# Reading an antibody interface with a DUF4327 protein

The starting design is an antibody Fv modelled against a DUF4327 domain-containing protein from Cyanobacteriota, where it sits across a largely acidic surface of helices and loops.

Target sequence: MTQQVTHPMVKMQRQVRSLVDSKIIKPSDSIWKIALLYGDDWSFWKKELIEFGFTMQDPIGDLLAVEAWDEE

Starting design: VH: QVQLVQSGAEVKKPGASVKVSCKASGYSLRSSATHWVRQAPGQGLEWMGWISVIRRKTNYAQKVQGRVTMTADTSTSTAYMDLRSLRSDDTAVYYCARYSDRPGLTVWGQGTTVTVSS VL: DIVMTQTPLSLSVTPGQPASISCKSSQSLVELDGDTDLYWYLQKPGQPPQLLIYEVSNRASGVPDRFSGSGSGTDFTLKISRVEAEDVGIYYCMQSLHGTFTFGQGTKVEIK

Structure prediction before any mutation:
Amino acid sequence: MTQQVTHPMVKMQRQVRSLVDSKIIKPSDSIWKIALLYGDDWSFWKKELIEFGFTMQDPIGDLLAVEAWDEE
Amino acid sequence: QVQLVQSGAEVKKPGASVKVSCKASGYSLRSSATHWVRQAPGQGLEWMGWISVIRRKTNYAQKVQGRVTMTADTSTSTAYMDLRSLRSDDTAVYYCARYSDRPGLTVWGQGTTVTVSS
Amino acid sequence: DIVMTQTPLSLSVTPGQPASISCKSSQSLVELDGDTDLYWYLQKPGQPPQLLIYEVSNRASGVPDRFSGSGSGTDFTLKISRVEAEDVGIYYCMQSLHGTFTFGQGTKVEIK
């Protein structure tokens, strides 16, 4: 029996959406702004984002627009 | 395991278009951006752009902006580069490459030779 | 666009001797988090390029420790401590700052 595991980027996306909903950050802010909020964990998240084709200058809205992180 | 396999050599006349394919295996095209890099005979590497399926975005080098279209078909795991209005100085080997989280262009296709001649 | 300038453009080395290749960028490659977006590639004759060094000084998987990268800001160096026959080819530096990519002109390394 295969256990379903939520893709790590789903968790990050939800956290970022919560920050936008709380007006701490804006969808027009660059991804660099969330880097400052993640501290020591940023190294991991940056690598994931870059692999998916993000740059740190891209708007946070582009991150929030992703509908699915795992194709299967 | 992870590999990129490109379509075969093409001979084109000036003004025509060429569409090079790049079939990915061992990973999903959604998981990383696909880059295109070309190399004219006896010359260095020239980056042409990338496509990100998950972002639904492309980014093209200024030199080819307006003449290039990069697409992907996830059902066939194939990325495409379409270069239009070909000129003789578009004669080159065209590579696709995967950008990965071990940062950099880590997996390259074998290259596709495109010759543009009258 | 960020211009990457390599020197020398050609290098002829006696087997077992060191080689050194310089790469200079037209602007700093350092990001806000301190990462530096500088890479080295080797293209052996008749092959596609292969990654040697990422982020200035980190060897890619399977790359021998005779290859080392160093530098900061705008000035970078690739060193081969003892050149071997299989090291022949063209070496390129590359930058990836801001999501656009630029290669240096290449440095051809040959055995004397």

Binder residues are marked VH or VL and numbered sequentially along each chain. In CDR-H2, VH Ile54 rests against target Phe52, Val66 and Trp69, while VH Arg55 forms salt bridges with target Asp58 and Asp62. CDR-H1 and CDR-H3 meet around target Glu51, and the acidic CDR-L1 gathers around target Trp32 and Lys46.

All structures and outcomes are computed rather than measured, with each swap judged by how its modelled interface scores.

## 1. VH I54Y

What does VH I54Y do in CDR-H2?

Prediction: It is expected to destabilize the complex, so the starting design remains the current lead. Isoleucine fits against target Phe52, Val66 and Trp69, whereas the tyrosine variant cannot be placed reliably. The larger ring may crowd this hydrophobic patch.

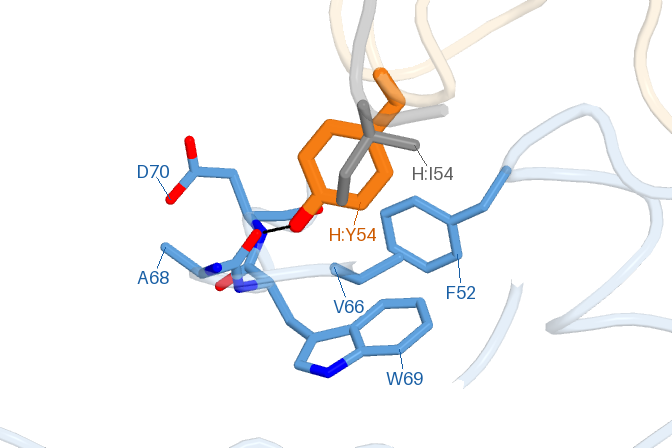
VH I54Y is shown with the old side chain in gray, the new one in orange and target Phe52, Val66 and Trp69 in blue. Each close-up shows one of several predicted models, with close polar atoms joined by dashes; the description keeps to bonds found in a majority of the models.

## 2. VH A33P + VH D101Q + VL D37F + VL T100I

How do these swaps, spread over both chains, fare together?

Prediction: Predicted binding is stronger, and this candidate becomes the current lead. VH Pro33 trades alanine's backbone hydrogen bond with target Glu51 for packing against target Phe52 and Gly53. VH Gln101 removes a negative charge near target Glu48 and Glu51 and leans on target Ile50. VL Phe37 also reaches that isoleucine, where aspartate had no lasting contact, while VL position 100 stays off the target.

Less repulsion and more nonpolar packing probably outweigh the losses, which include VL Asp33's hydrogen bond to target Trp42, but no single swap can be credited.

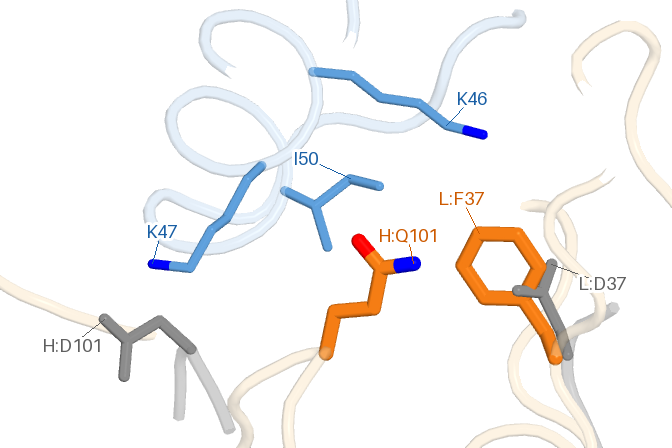
VH D101Q + VL D37F appear near target Lys46, Lys47 and Ile50, with the old binder laid onto the new pose.

## 3. VH S31W + VH R55K + VH Q101L + VL H98T

What follows when every VH CDR changes along with CDR-L3?

Prediction: Predicted affinity is far lower, and the swaps are dropped. In the current lead, VH Arg55 pairs with target Asp58 and Asp62, VH Gln101 meets target Ile50, VL His98 bonds to target Gln57, and VH Ser31 only grazes the surface. The candidate has no dependable pose, so the cause is unresolved.

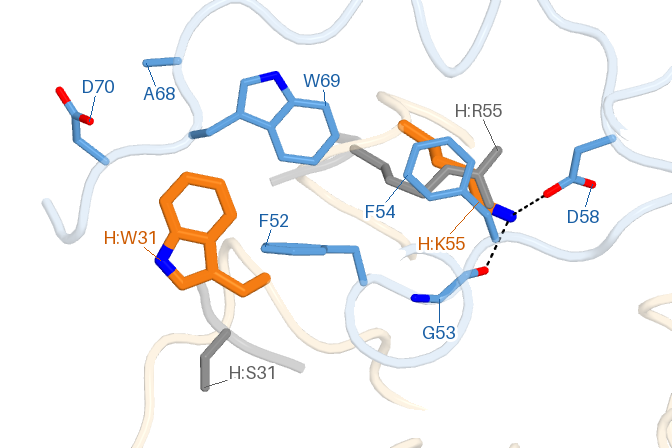
VH R55K + VH S31W are shown with target Phe52, Phe54, Asp58 and Trp69.

## 4. VL H98G

What happens when VL H98G removes a CDR-L3 side chain?

Prediction: Predicted binding is about the same, and the current lead stands. Histidine touches and hydrogen-bonds to target Gln57, while glycine merely brushes target Thr55 and Gln57. That bond apparently contributes little.

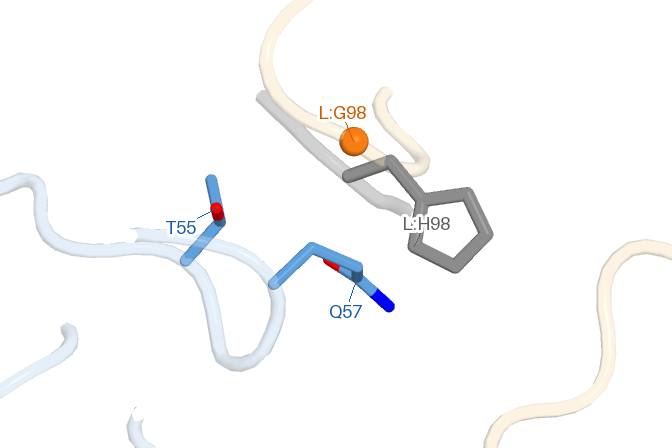
VL H98G is shown beside target Thr55 and Gln57.

## 5. VH S32D + VH S52Y + VH R55S + VL F37I

How does this combination across CDR-H1, CDR-H2 and CDR-L1 compare?

Prediction: It is far inferior by the score and is set aside. It removes VH Arg55's salt bridges and the VL Phe37 ring that lay against target Ile50. It also replaces small VH serines with an acid near target Glu51 and a bulky ring near target Phe52. Any of these could hurt, and no trustworthy pose emerges to separate them.

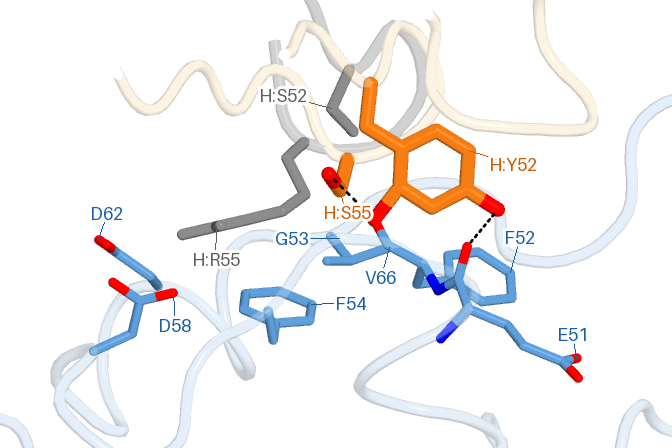
VH R55S + VH S52Y are drawn with target Phe52, Gly53, Asp58 and Asp62.

## 6. VL E31S

What is the effect of VL E31S in CDR-L1?

Prediction: The swap is predicted to diminish binding and is not kept. Glutamate lies against target Trp32 and Met56 and pairs with target Lys46, but serine holds none of these contacts. VL Asp33 picks up target Met56, apparently without making up for the lost reach and charge.

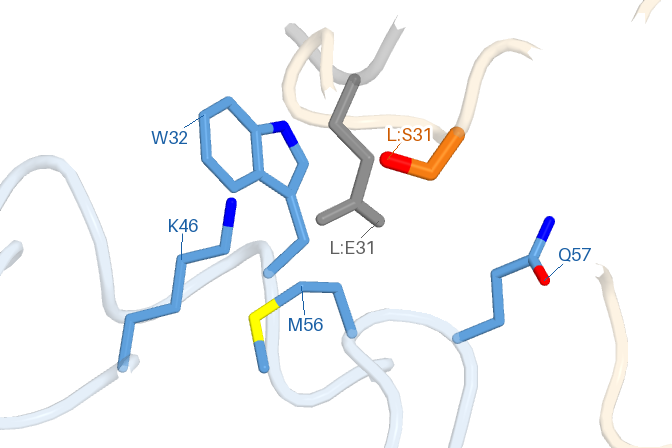
VL E31S is shown with target Trp32, Lys46 and Met56.

## 7. VL G99S

Does adding a small side chain to CDR-L3 with VL G99S matter?

Prediction: Predicted affinity is essentially unchanged, so glycine stays. Both residues only skim target Thr55, and the added hydroxyl finds no steady partner on the target.

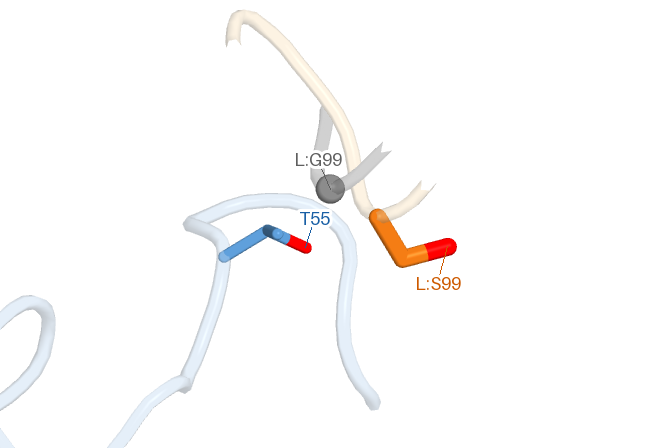
VL G99S appears next to target Thr55.

## 8. VL D33Q

How does VL D33Q, an acid-to-amide swap in CDR-L1, fare?

Prediction: Predicted binding is weaker, and aspartate is retained. It nestles against target Trp32 and Lys46 and forms a salt bridge with the lysine. Glutamine instead touches and hydrogen-bonds to target Trp42, which seems a poor exchange for the charge pair.

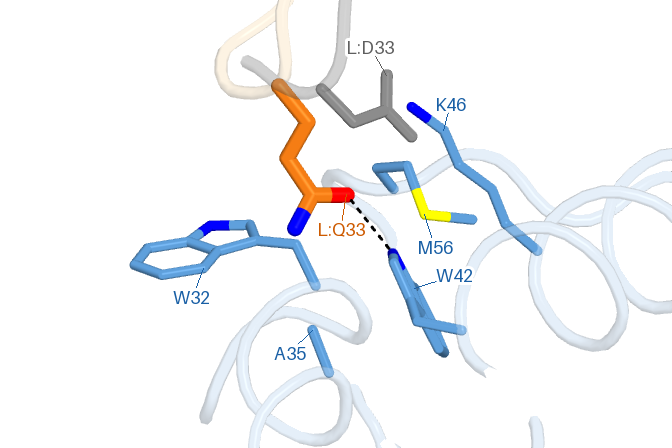
VL D33Q is drawn among target Trp32, Trp42 and Lys46.

## 9. VH R55N

What does VH R55N do in CDR-H2?

Prediction: It is predicted to destabilize the complex, leaving the current lead in place. Asparagine preserves arginine's hydrogen bond to the target Gly53 backbone and its packing against target Phe54, but loses the salt bridges to target Asp58 and Asp62. This suggests that the charge pairing itself matters.

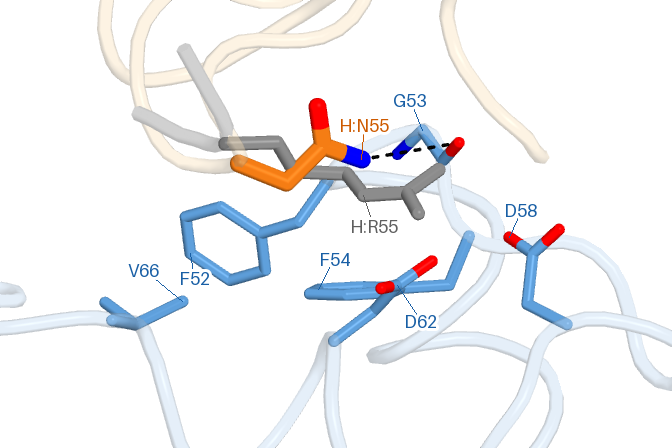
VH R55N is shown with target Gly53, Phe54, Asp58 and Asp62.

## 10. VL H98N

How does an amide compare with a ring in the CDR-L3 swap VL H98N?

Prediction: The two are about level by the score, and histidine stays. Asparagine keeps the hydrogen bond to target Gln57 but gives up the packing. As with glycine, the position looks tolerant.

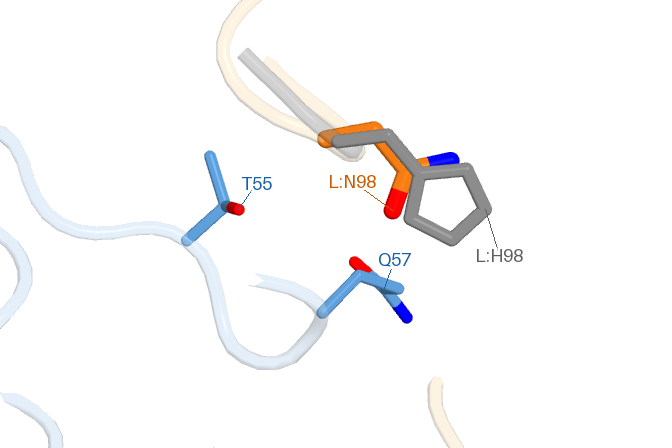
VL H98N appears beside target Thr55 and Gln57.

## 11. VH G104N

What comes of VH G104N in CDR-H3?

Prediction: The swap is predicted to boost binding and joins the current lead. Neither glycine nor asparagine holds a target contact. Elsewhere, VH Arg98 gains a salt bridge with target Glu51 and VH Arg102 gains one with target Glu48, while VL His98 loosens from target Gln57. Replacing a flexible glycine may favor a loop shape that presents these arginines.

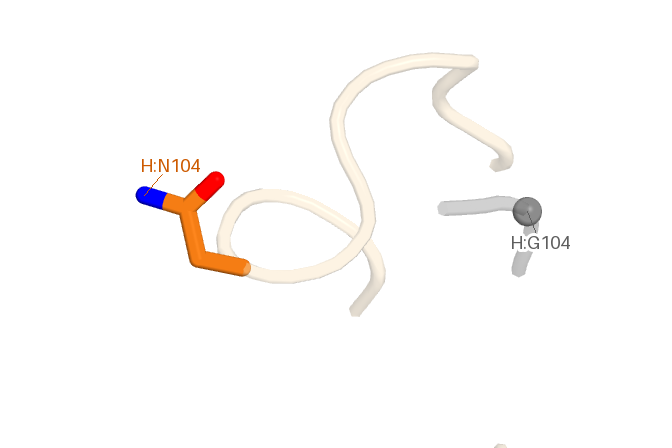
VH G104N is shown with the old binder laid onto the new pose and no target residue close enough to draw.

## 12. VL H98G

How does VL H98G fare now that CDR-H3 has changed?

Prediction: Predicted binding again holds steady, and the swap is not adopted. Histidine and glycine alike now only graze target Thr55 and Gln57. A salt bridge appears between VL Glu55 and target Lys47, without evident net benefit.

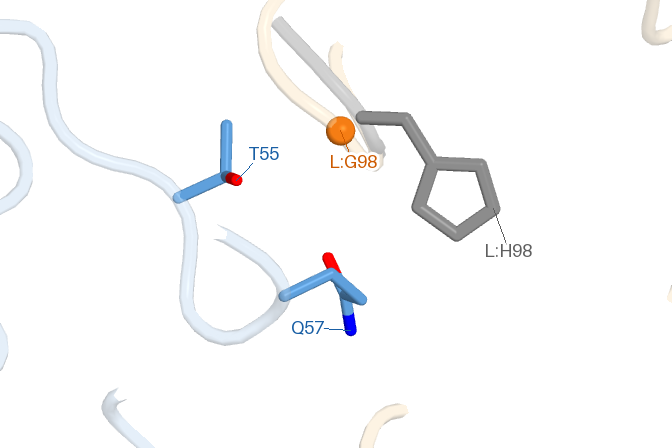
VL H98G is drawn with target Thr55 and Gln57.

## 13. VH S100D + VH Q101Y + VH N104H + VL F37Y

What results from these swaps in CDR-H3 and CDR-L1?

Prediction: Predicted affinity is lower, so none is carried forward. VH Ser100 hydrogen-bonds to target Glu51, whereas aspartate puts a like charge beside it. VH Tyr101 spreads over target Lys47, Ile50 and Glu51 but lacks glutamine's backbone hydrogen bond. VL Tyr37 leaves target Ile50 to bond with target Lys46, and VH His104 stays off the target.

The salt bridges of VH Arg98 and Arg102 also vanish. A poorer charge match is a plausible cause, though no swap is isolated.

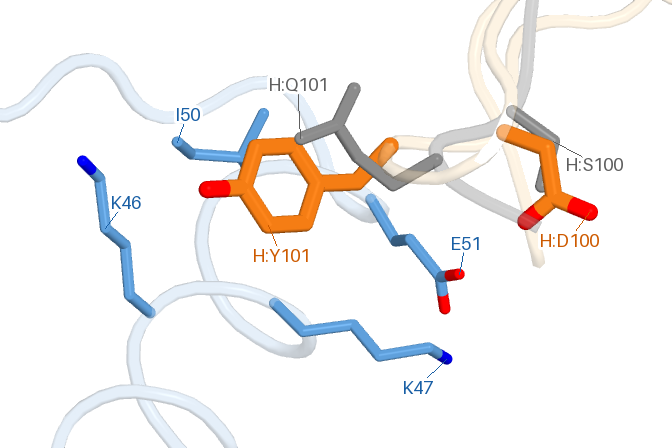
VH Q101Y + VH S100D are shown with target Lys47, Ile50 and Glu51.

## 14. VH R55W

What happens when VH R55W puts an aromatic ring in CDR-H2?

Prediction: Predicted binding is much weaker, and arginine stays. Arginine engages target Gly53, Phe54, Asp58 and Asp62, while the tryptophan variant finds no convincing placement. Tryptophan cannot form the salt bridges, and its bulk may explain why it fares worse than asparagine did.

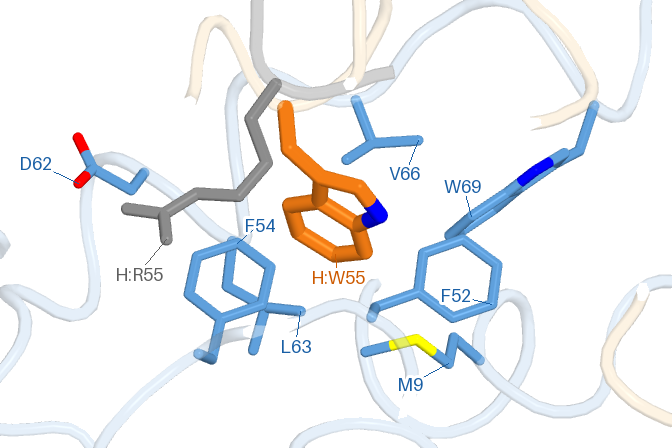
VH R55W appears with target Phe52, Phe54, Asp62 and Val66.

## 15. VH Y99L

What happens when VH Y99L takes an aromatic ring out of CDR-H3?

Prediction: It is predicted to stabilize the complex, and this candidate becomes the current lead. By this stage the tyrosine has no persistent target contact, and leucine makes none either. However, VH Ser31 gains a hydrogen bond to target Glu71, and VH Ser32 bonds to the side chain and backbone of target Glu51, which loses its bond to the VH Gln101 backbone. The benefit seems indirect, perhaps from neighboring loops settling differently.

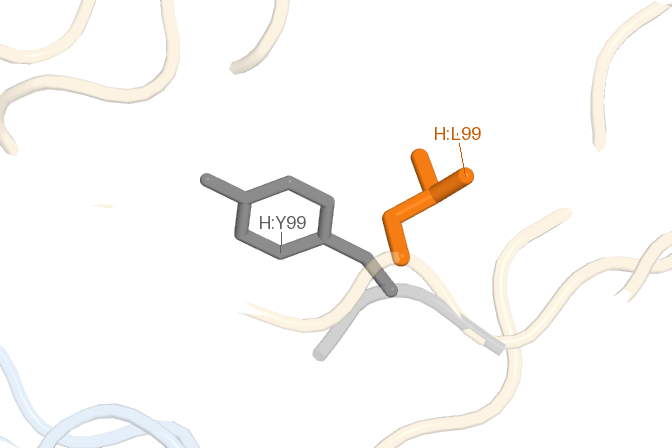
VH Y99L is shown with no target residue near enough to draw.

## 16. VH R56L + VH R98Y + VL D35K + VL H98N

How does this candidate, with altered charges on both chains, compare?

Prediction: It is predicted to diminish binding sharply and is discarded. VH Leu56 and Tyr98 lose the arginines' salt bridges to target Glu67 and Glu51, respectively. VL Lys35 replaces a pairing with target Lys46 by a like charge near target Lys47, and VL Asn98 scarcely reaches target Gln57. The charge swaps are the likelier causes, since VL H98N alone made little difference earlier.

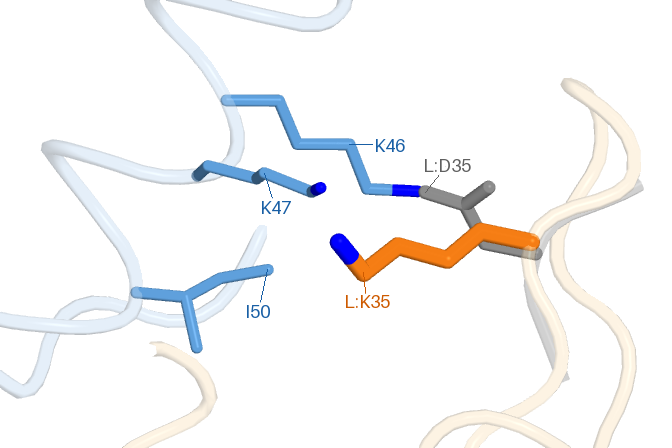
VL D35K is drawn with target Lys46, Lys47 and Ile50.

## The resulting design

The best design is candidate 15, carrying VH A33P + Y99L + D101Q + G104N and VL D37F + T100I. It is far superior to the start by the score, and its predicted interface is moderately confident.

Final design: VH: QVQLVQSGAEVKKPGASVKVSCKASGYSLRSSPTHWVRQAPGQGLEWMGWISVIRRKTNYAQKVQGRVTMTADTSTSTAYMDLRSLRSDDTAVYYCARLSQRPNLTVWGQGTTVTVSS VL: DIVMTQTPLSLSVTPGQPASISCKSSQSLVELDGDTFLYWYLQKPGQPPQLLIYEVSNRASGVPDRFSGSGSGTDFTLKISRVEAEDVGIYYCMQSLHGIFTFGQGTKVEIK

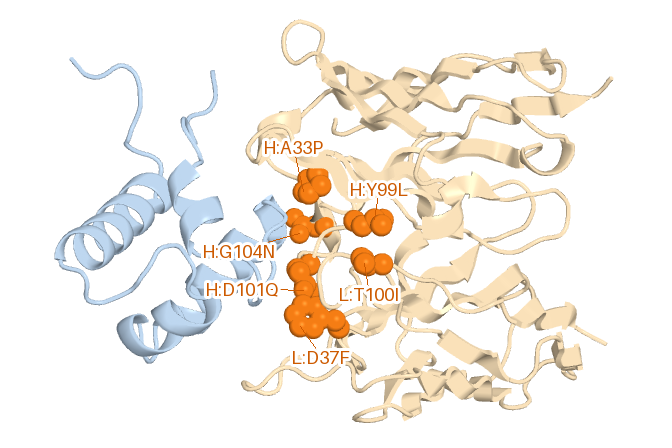
The whole final complex is shown with the target in pale blue, the binder in pale orange and side chains that differ from the start as orange spheres.

## What this target wants from a binder

The predictions favor matching charges patch by patch. On VH, that means arginine at position 55 for target Asp58 and Asp62, supported by VH Arg56, Arg98 and Arg102 facing target Glu67, Glu51 and Glu48. Target Lys46 calls for the opposite charge, supplied by VL Glu31, Asp33 and Asp35. Single swaps make the case most clearly for VH Arg55 and for VL Glu31 and Asp33.

Nonpolar patches appear to suit compact VH Ile54 against target Phe52, Val66 and Trp69, and VL Phe37 with neutral VH Gln101 against target Ile50. Serines at VH positions 31, 32 and 100 offer hydrogen bonds to target glutamates. VH Leu99 and Asn104 are favored without direct contact, possibly through loop shape, while VL positions 98 and 99 tolerate the single swaps tried.

The predictions argue against bulky aromatics at VH positions 54 and 55, acids near target Glu51, and neutralizing or reversing the charges paired with target Lys46.